# Side-chain replacements in a minibinder against a DUF1249 domain-containing protein

Target, a DUF1249 domain-containing protein from Xanthomonadales: MSEILDRPTSVLPSRFGYLMGLYAENYARLARLFAPHRLEAGHYVSDPGDGIQVHMHVLERHRYTLELDLSYGFVDERTGLPTPSAQLRMYTDAKQAEAWHCEPGRHLWQVLGPFPEARTVMQHRLRMNSFLNRWLEYLAEQGHSIGTLQRIDEPPKVRYA

Starting minibinder, 92 residues: DELLEILDDVEELEGEITNDEARRLLRQLKAGKRRYRRLVDSGADDDDIAEAKITIHLLFQEFVFTVNKYEPDGVDSRLSKLFLRHLRYFMR

Predicted starting complex, target first:
């Protein structure tokens, strides 16, 4: 039996610190992947040749912030489930990227209601941004890059199985 | 207390904020600051203080985004620097 008791620790400050680090890492990954902070508002597609295309919509750009969506272009034919997507804010001076929603996943209002507690919002943010972190790494592994990204004139078609 | 100093500096921008949503968020930030100060002054436990800090962070993020969207240059620049100080405070 251990002579040292596991003391209850306040996990909330350490999880908050972890979330801040995750935002910084996601910014770095997204900046390396597609550099959206250098792009005009508009629709973009990335096609690495033999994988699933990734669609990026840079919605609004402001001096220190921008808003974008990242998604696959169609739904899996066999399952009918949507491919991953994320709704992101980037804080360009602070070098932080926050996913406030990712698919597949429950929308915040479906889980938490309209005015959730701060710790509950933080837990939701941890899940979404952990998913984004792994997804961005996967996209890079599949060959997505600035070199595979092209601006397009109209929103890509969403396909259903 | 560095967080209180940052928030005091944020409140100094109040006279330059014209957008209704940004003004609403600033009022919520001021309320969050008052709650945080009370918890610290009363010696509340670490979890209550941490929750108050997270509430401030979430409001601060939304305030930064809203100011960048609706307010003219100058205010957004000063606020961005205050947000960076806020993040450095939490990342230590």
């Amino acid at each position: 039996m251990s002579e040292i008791l596991d003391r209850p620790t306040s996990v909330l400050p350490s999880r908050f610190g972890y979330l801040m680090g995750l935002y910084a890492e996601n910014y770095a990954r997204l900046a390396r992947l597609f550099a959206p902070h250098r792009l005009e508002a508009g629709h973009y597609v990335s096609d690495p040749g033999d994988g699933i295309q990734v669609h990026m919509h840079v919605l609004e750009r402001h001096r220190y912030t921008l808003e974008l969506d990242l998604s696959y272009g169609f739904v899996d034919e066999r399952t009918g489930l949507p491919t991953p997507s994320a709704q992101l804010r980037m804080y360009t001076d602070a070098k932080q990227a926050e996913a406030w929603h990712c698919e597949p996943g429950r929308h915040l209002w479906q889980v938490l209601g309209p005015f959730p507690e701060a710790r509950t919002v933080m837990q939701h943010r941890l899940r979404m941004n952990s998913f984004l972190n792994r997804w961005l790494e996967y996209l890079a592994e599949q060959g997505h890059s600035i070199g595979t990204l092209q601006r397009i004139d109209e929103p890509p078609k969403v396909r259903y199985a | 207390d560095e967080l209180l100093e940052i928030l005091d500096d944020v409140e100094e921008l109040e006279g330059e904020i014209t957008n209704d949503e940004a003004r609403r968020l600033l009022r919520q930030l001021k309320a969050g600051k008052r709650r945080y100060r009370r918890l610290v002054d009363s010696g509340a436990d670490d979890d209550d203080i941490a929750e108050a800090k997270i509430t401030i962070h979430l409001l601060f993020q939304e305030f930064v985004f809203t100011v960048n969207k609706y307010e003219p240059d100058g205010v957004d620049s000063r606020l961005s620097k205050l947000f960076l100080r806020h993040l450095r405070y939490f990342m230590r």

The site spans two kinds of target surface. A largely nonpolar helical patch, including L12, F16, M20, A118 and V121, meets binder I54, H57 and L58 on helix 3 and F90 and M91 on helix 4. A more polar region of strands and loops, including R63, Y64, T65, E67, R89, Y91 and D93, meets the later turns of binder helix 3 and the early turns of helix 4.

All structures and binding changes described here are computational predictions, not experimental observations. Each trial is compared with the baseline, the best design up to that point.

## Trial 1: F to A at position 65

Replacing F with A at position 65, on binder helix 3, gives a large predicted loss. The original ring lies against target T65, E67 and R89, whereas the alanine variant cannot be placed reliably on the target. A methyl group probably covers too little of this strand surface. The starting design remains the baseline.

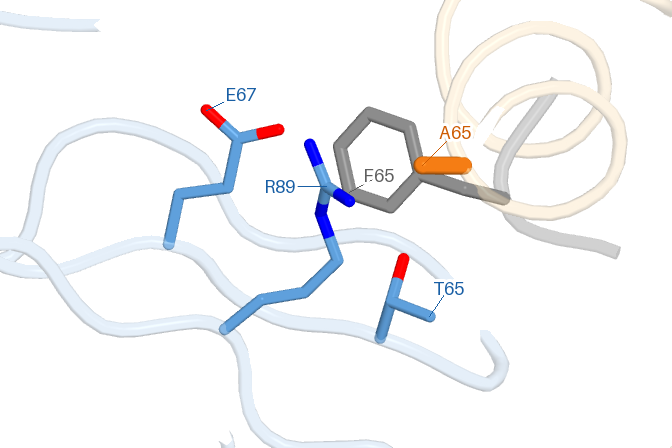
F to A at binder position 65, with the old side chain in gray, the new one in orange and target T65, E67 and R89 in blue. Only one of the repeated predictions is pictured each time, with dashes for its possible hydrogen bonds; the text goes by what most predictions agree on, which may be fewer bonds.

## Trial 2: L to F at position 58 and S to D at position 77

Together, L to F at position 58 and S to D at position 77 produce a large predicted gain. On helix 3, binder L58 touches only target V121, while F58 also reaches L19, M122 and R125. On helix 4, binder D77 keeps the serine's contact with target Y64, adds a hydrogen bond to it and forms a salt bridge with target R63. Among other shifts, binder E51 loses its salt bridge to target R119.

Fuller packing and charge pairing are both plausible causes, and this trial cannot separate them. Both replacements enter the baseline.

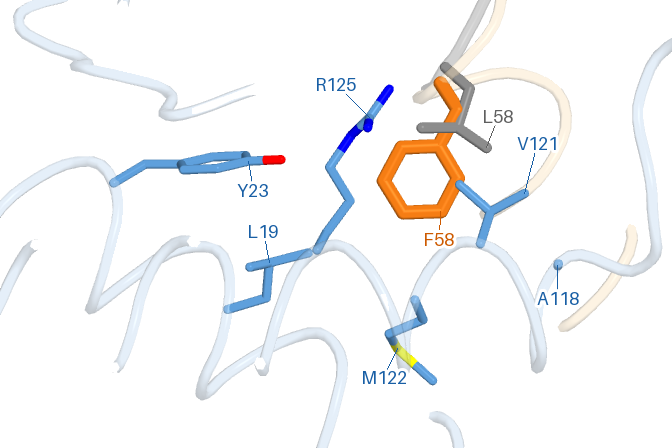
L to F at binder position 58, with target L19, Y23, A118, V121, M122 and R125.

## Trial 3: F to Y at position 65

A predicted loss follows from F to Y at position 65. The tyrosine hydrogen bonds to target E67 and still rests on R89, but gives up the phenylalanine's packing against T65, E67 and Y91. Binder N68 also loses its hydrogen bond to the backbone of target Y64. Accommodating the hydroxyl may pull the ring out of place, and the baseline keeps F65.

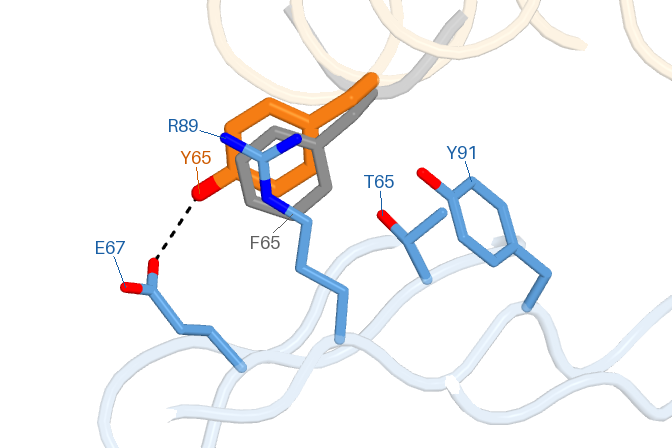
F to Y at binder position 65, beside target T65, E67, R89 and Y91.

## Trial 4: Q to M at position 61 and F to D at position 65

Combining Q to M at position 61 with F to D at position 65 leads to a large predicted loss. In the baseline, both helix 3 residues touch target Y91, and binder F65 also covers target T65, E67 and R89. The variant has no dependable bound structure. Exchanging the ring for a negative charge near target E67 is a likely problem, although the methionine's share is unknown. Neither replacement is kept.

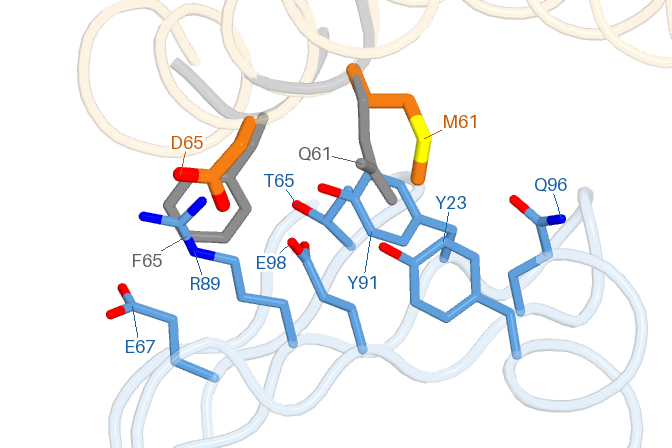
F to D at binder position 65 and Q to M at position 61, overlaid on the baseline pose, with target Y23, T65, E67, R89, Y91, Q96 and E98.

## Trial 5: F to W at position 65

F to W at position 65 results in a predicted loss. Tryptophan meets the same target residues as phenylalanine, and binder K69 gains a salt bridge with target E60. However, the hydrogen bond from binder N68 to the backbone of target Y64 disappears again. A side chain larger than phenylalanine may disturb the seating of this end of helix 3. F65 stays in the baseline.

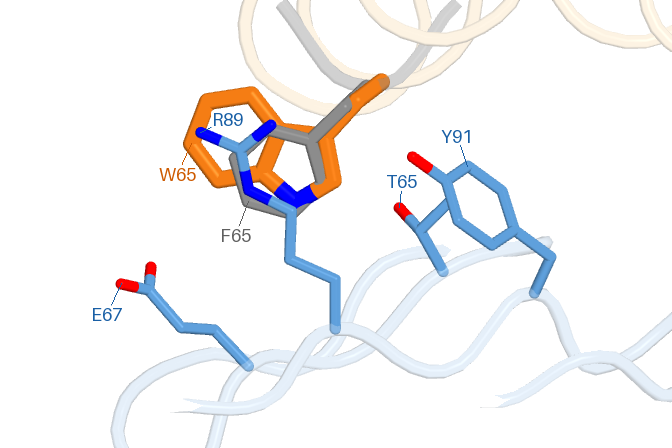
F to W at binder position 65, with target T65, E67, R89 and Y91.

## Trial 6: R to K at position 24 and S to K at position 80

With R to K at position 24 and S to K at position 80, the design shows a large predicted loss. Position 24, on helix 2, has no persistent target contact in either form. On helix 4, binder K80 keeps the serine's contact with target Y64 and adds a salt bridge to D93. Meanwhile, binder V64 and L87 part from target Y91 and Q96, respectively, and binder N68 loses its hydrogen bond to the target backbone.

The long lysine at position 80 may crowd the interface despite its complementary charge, though its effect is not isolated. The baseline is unchanged.

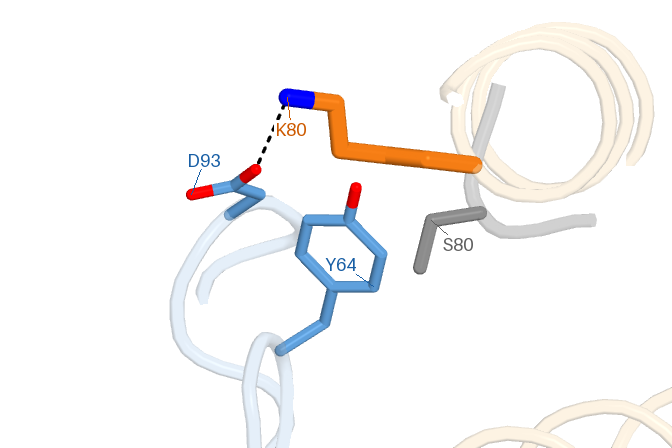
S to K at binder position 80, beside target Y64 and D93.

## Trial 7: D to S at position 47

Predicted binding is essentially unchanged by D to S at position 47. The aspartate, on helix 3, only grazes target S10 and L12, and the serine makes no lasting contact. This peripheral position appears to contribute little, and the baseline retains D47.

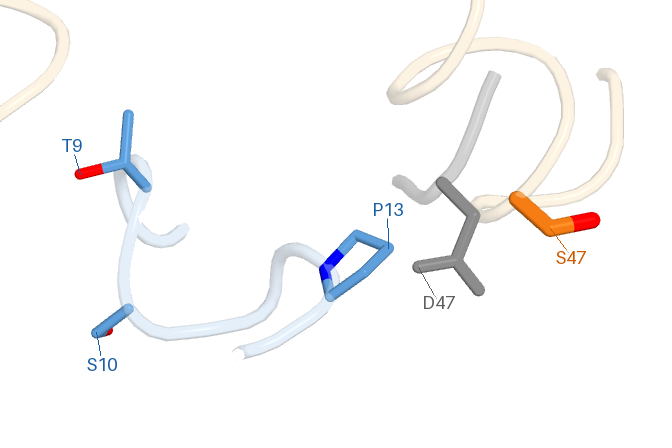
D to S at binder position 47, with target T9, S10 and P13.

## Trial 8: F to W at position 65 and F to Y at position 83

Pairing F to W at position 65 with F to Y at position 83 brings a predicted loss. Binder W65 contacts target T65, E67 and R89 but misses Y91, and binder N68 again loses its hydrogen bond to the target backbone. On helix 4, binder F83 rests against target A94, whereas Y83 only brushes target Y91 and Q96. Tryptophan alone is already unfavorable in trial 5, so it may account for this result. Neither replacement is carried forward.

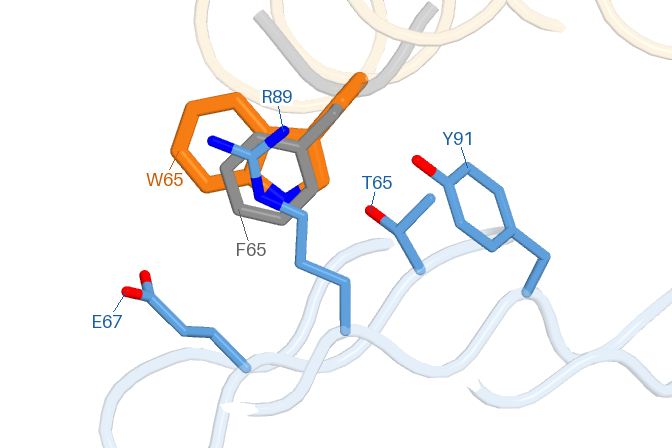
F to W at binder position 65, shown against target T65, E67, R89 and Y91.

## Trial 9: F to M at position 90

F to M at position 90, on helix 4, yields a predicted gain. Both side chains lie against target F16, so the direct contact does not explain the difference. Elsewhere, binder I54 reaches target M122 and binder Q61 hydrogen bonds to target E98, while binder F83 leaves target A94. The flexible methionine may let the helices settle more closely onto the nonpolar patch. M90 joins the baseline.

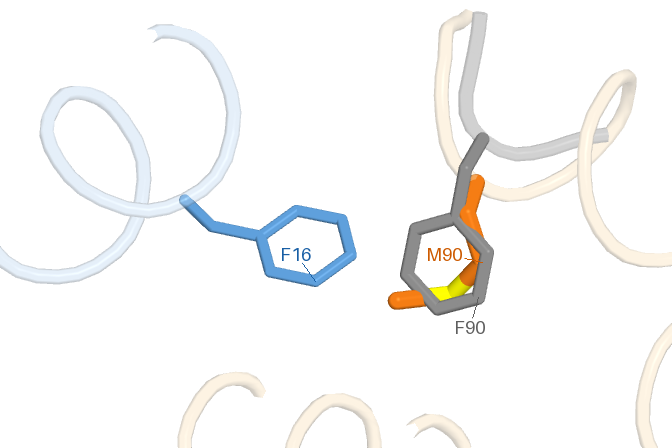
F to M at binder position 90, next to target F16.

## Trial 10: E to R at position 62

The outcome of E to R at position 62 is a predicted loss. Binder E62, on helix 3, forms a salt bridge with target R89, and arginine instead puts a positive charge close to that residue. Binder Q61 also loses a hydrogen bond to target R125. Turning attraction into repulsion is the likely cause, and E62 is retained.

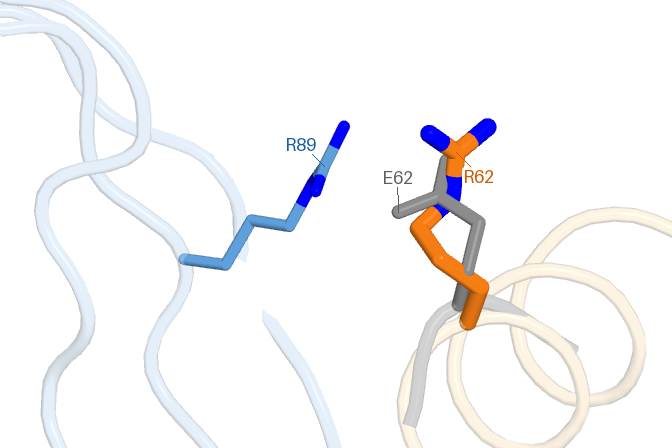
E to R at binder position 62, with target R89.

## Trial 11: S to R at position 80 and M to R at position 91

A large predicted loss accompanies S to R at position 80 and M to R at position 91, both on helix 4. Binder R80 still touches target Y64 and adds a salt bridge to D93, but binder N68 loses both its packing and its hydrogen bond with target Y64. Binder M91 sits against target M20, whereas R91 only skims target M20 and Q96.

Crowding at position 80 would agree with trial 6, although the weakened nonpolar contact at position 91 could matter as much. The baseline stands.

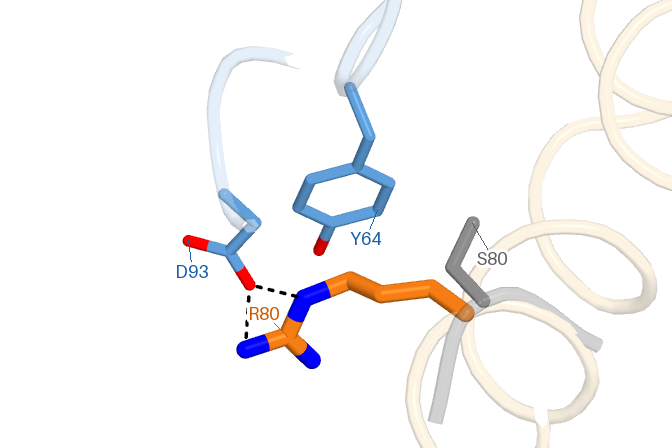
S to R at binder position 80, with target Y64 and D93.

## Trial 12: V to Y at position 64

Changing V to Y at position 64, on helix 3, gives a predicted gain. The baseline valine has no stable target contact. Tyrosine reaches target Y91 and D93 and hydrogen bonds to D93, suggesting that its ring fills open space while its hydroxyl suits the acidic partner. Binder S80 also gains a hydrogen bond to target D93, and binder F65 and D76 meet target H62 and Y64, respectively. This variant becomes the baseline.

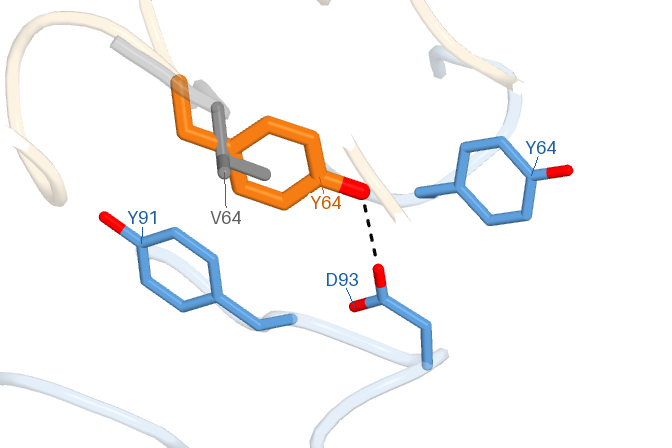
V to Y at binder position 64, with the target's own Y64, Y91 and D93.

## Trial 13: D to L at position 77

D to L at position 77 leaves predicted binding about level. Leucine gives up the aspartate's salt bridge to target R63 and hydrogen bond to target Y64, but lies against both residues. Nonpolar contact may compensate for the missing polar bonds. The salt bridge therefore seems dispensable here, which hints at a role for binder F58 in trial 2 without proving it. The baseline keeps D77.

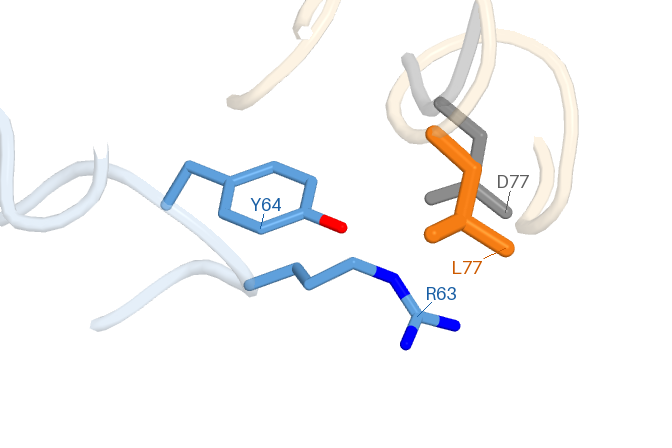
D to L at binder position 77, beside target R63 and Y64.

## Trial 14: E to R at position 51 and F to G at position 58

E to R at position 51 and F to G at position 58, both on helix 3, together cause a predicted loss. Binder R51 keeps the contact with target L12 and adds A118, but brings its positive charge near target R119. Binder G58 loses the ring's packing against target L19, V121 and M122 and scarcely reaches R125. Repulsion, an emptied pocket and glycine's low helix propensity could each contribute. Neither replacement is adopted.

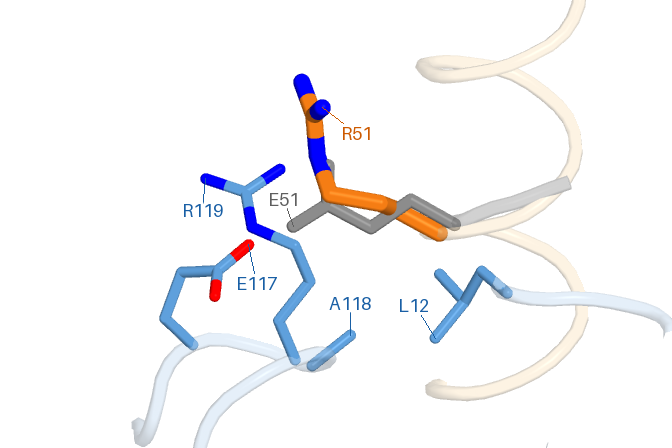
E to R at binder position 51, with target L12, E117, A118 and R119.

## Trial 15: D to A at position 76

No appreciable change is predicted for D to A at position 76, on helix 4. Alanine touches target R63 and Y64 just as aspartate does, so the carboxylate seems unnecessary for contact with this loop. D76 remains in the baseline.

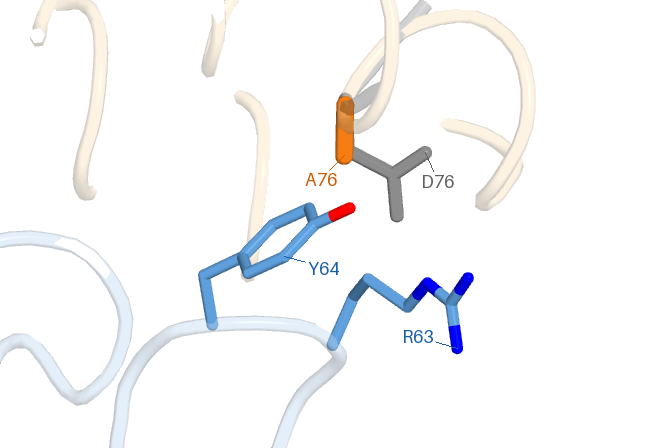
D to A at binder position 76, with target R63 and Y64.

## Trial 16: E to D at position 51

Shortening E to D at position 51 is about neutral for predicted binding. The glutamate rests on target L12, while the aspartate makes only glancing contact with L12, A118 and R119. The charge is preserved, and the lost packing appears to matter little. The baseline retains E51.

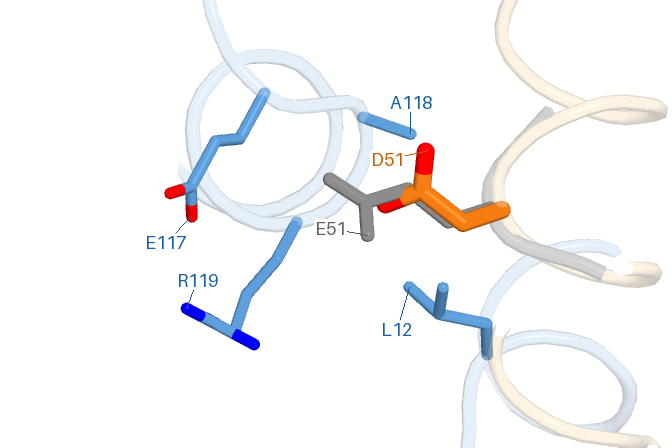
E to D at binder position 51, beside target L12, E117, A118 and R119.

## Trial 17: R to M at position 35

After R to M at position 35, predicted binding stays much the same. Neither side chain makes sustained contact with the target from this helix 2 position, which probably explains why removing the charge has so little effect. The replacement is not carried forward.

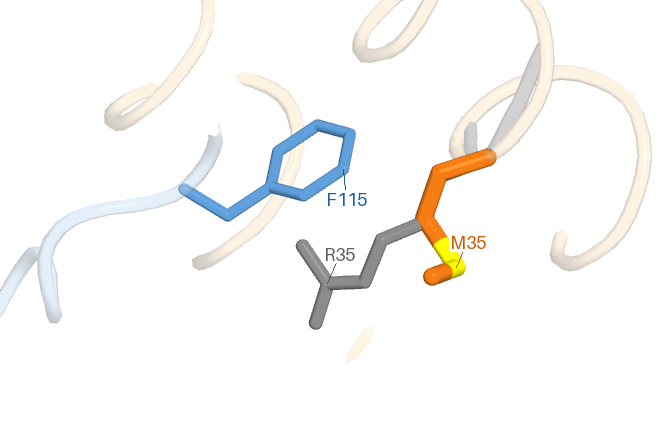
R to M at binder position 35, with target F115.

## The resulting design

The best design overall comes from trial 12 and shows a large predicted gain over the start. It carries L to F at position 58, V to Y at position 64, S to D at position 77 and F to M at position 90, and its interface is modelled with confidence.

Final sequence: DELLEILDDVEELEGEITNDEARRLLRQLKAGKRRYRRLVDSGADDDDIAEAKITIHFLFQEFYFTVNKYEPDGVDDRLSKLFLRHLRYMMR

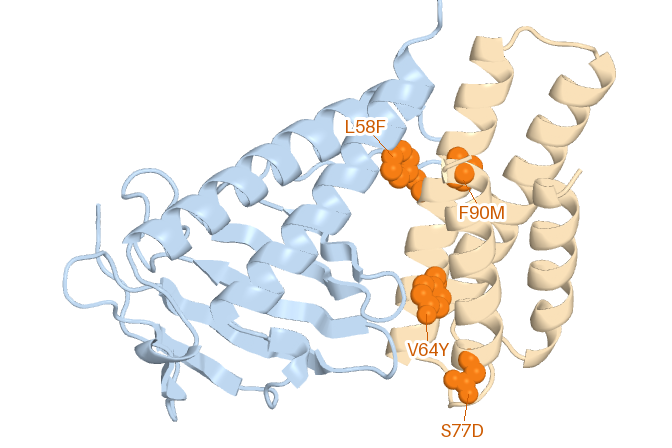
The whole final complex, with the target in pale blue, the binder in pale orange and the side chains that differ from the start as orange spheres.

## What the target wants from a binder

At the target's helical patch, the predictions favor broad nonpolar packing. Binder I54 and F58 cover target L12, F16, L19, A118, V121 and M122, while binder H57, M90 and M91 cover target F16 and M20. Methionine is preferred to phenylalanine at position 90. The support for F58 and M91 comes only from paired replacements.

Across the strands and loops, the predictions favor well-fitted rings with polar partners alongside. Binder position 65 does best with phenylalanine, position 64 with a tyrosine that reaches target Y91 and D93, and position 62 with an acid facing target R89. The hydrogen bond from binder N68 to the backbone of target Y64 seems worth preserving, since it vanishes in several variants with predicted losses. Binder position 77 accepts aspartate or leucine, and positions 35, 47, 51 and 76 tolerate the single replacements tried.

The predictions disfavor alanine, tyrosine or tryptophan at binder position 65 and arginine at position 62. Paired trials also caution against aspartate at 65, glycine at 58 and arginine at 51 or 91. Position 80 is probably best kept small: both variants with a long basic residue there gain a salt bridge to target D93, yet lose other contacts and show large predicted losses.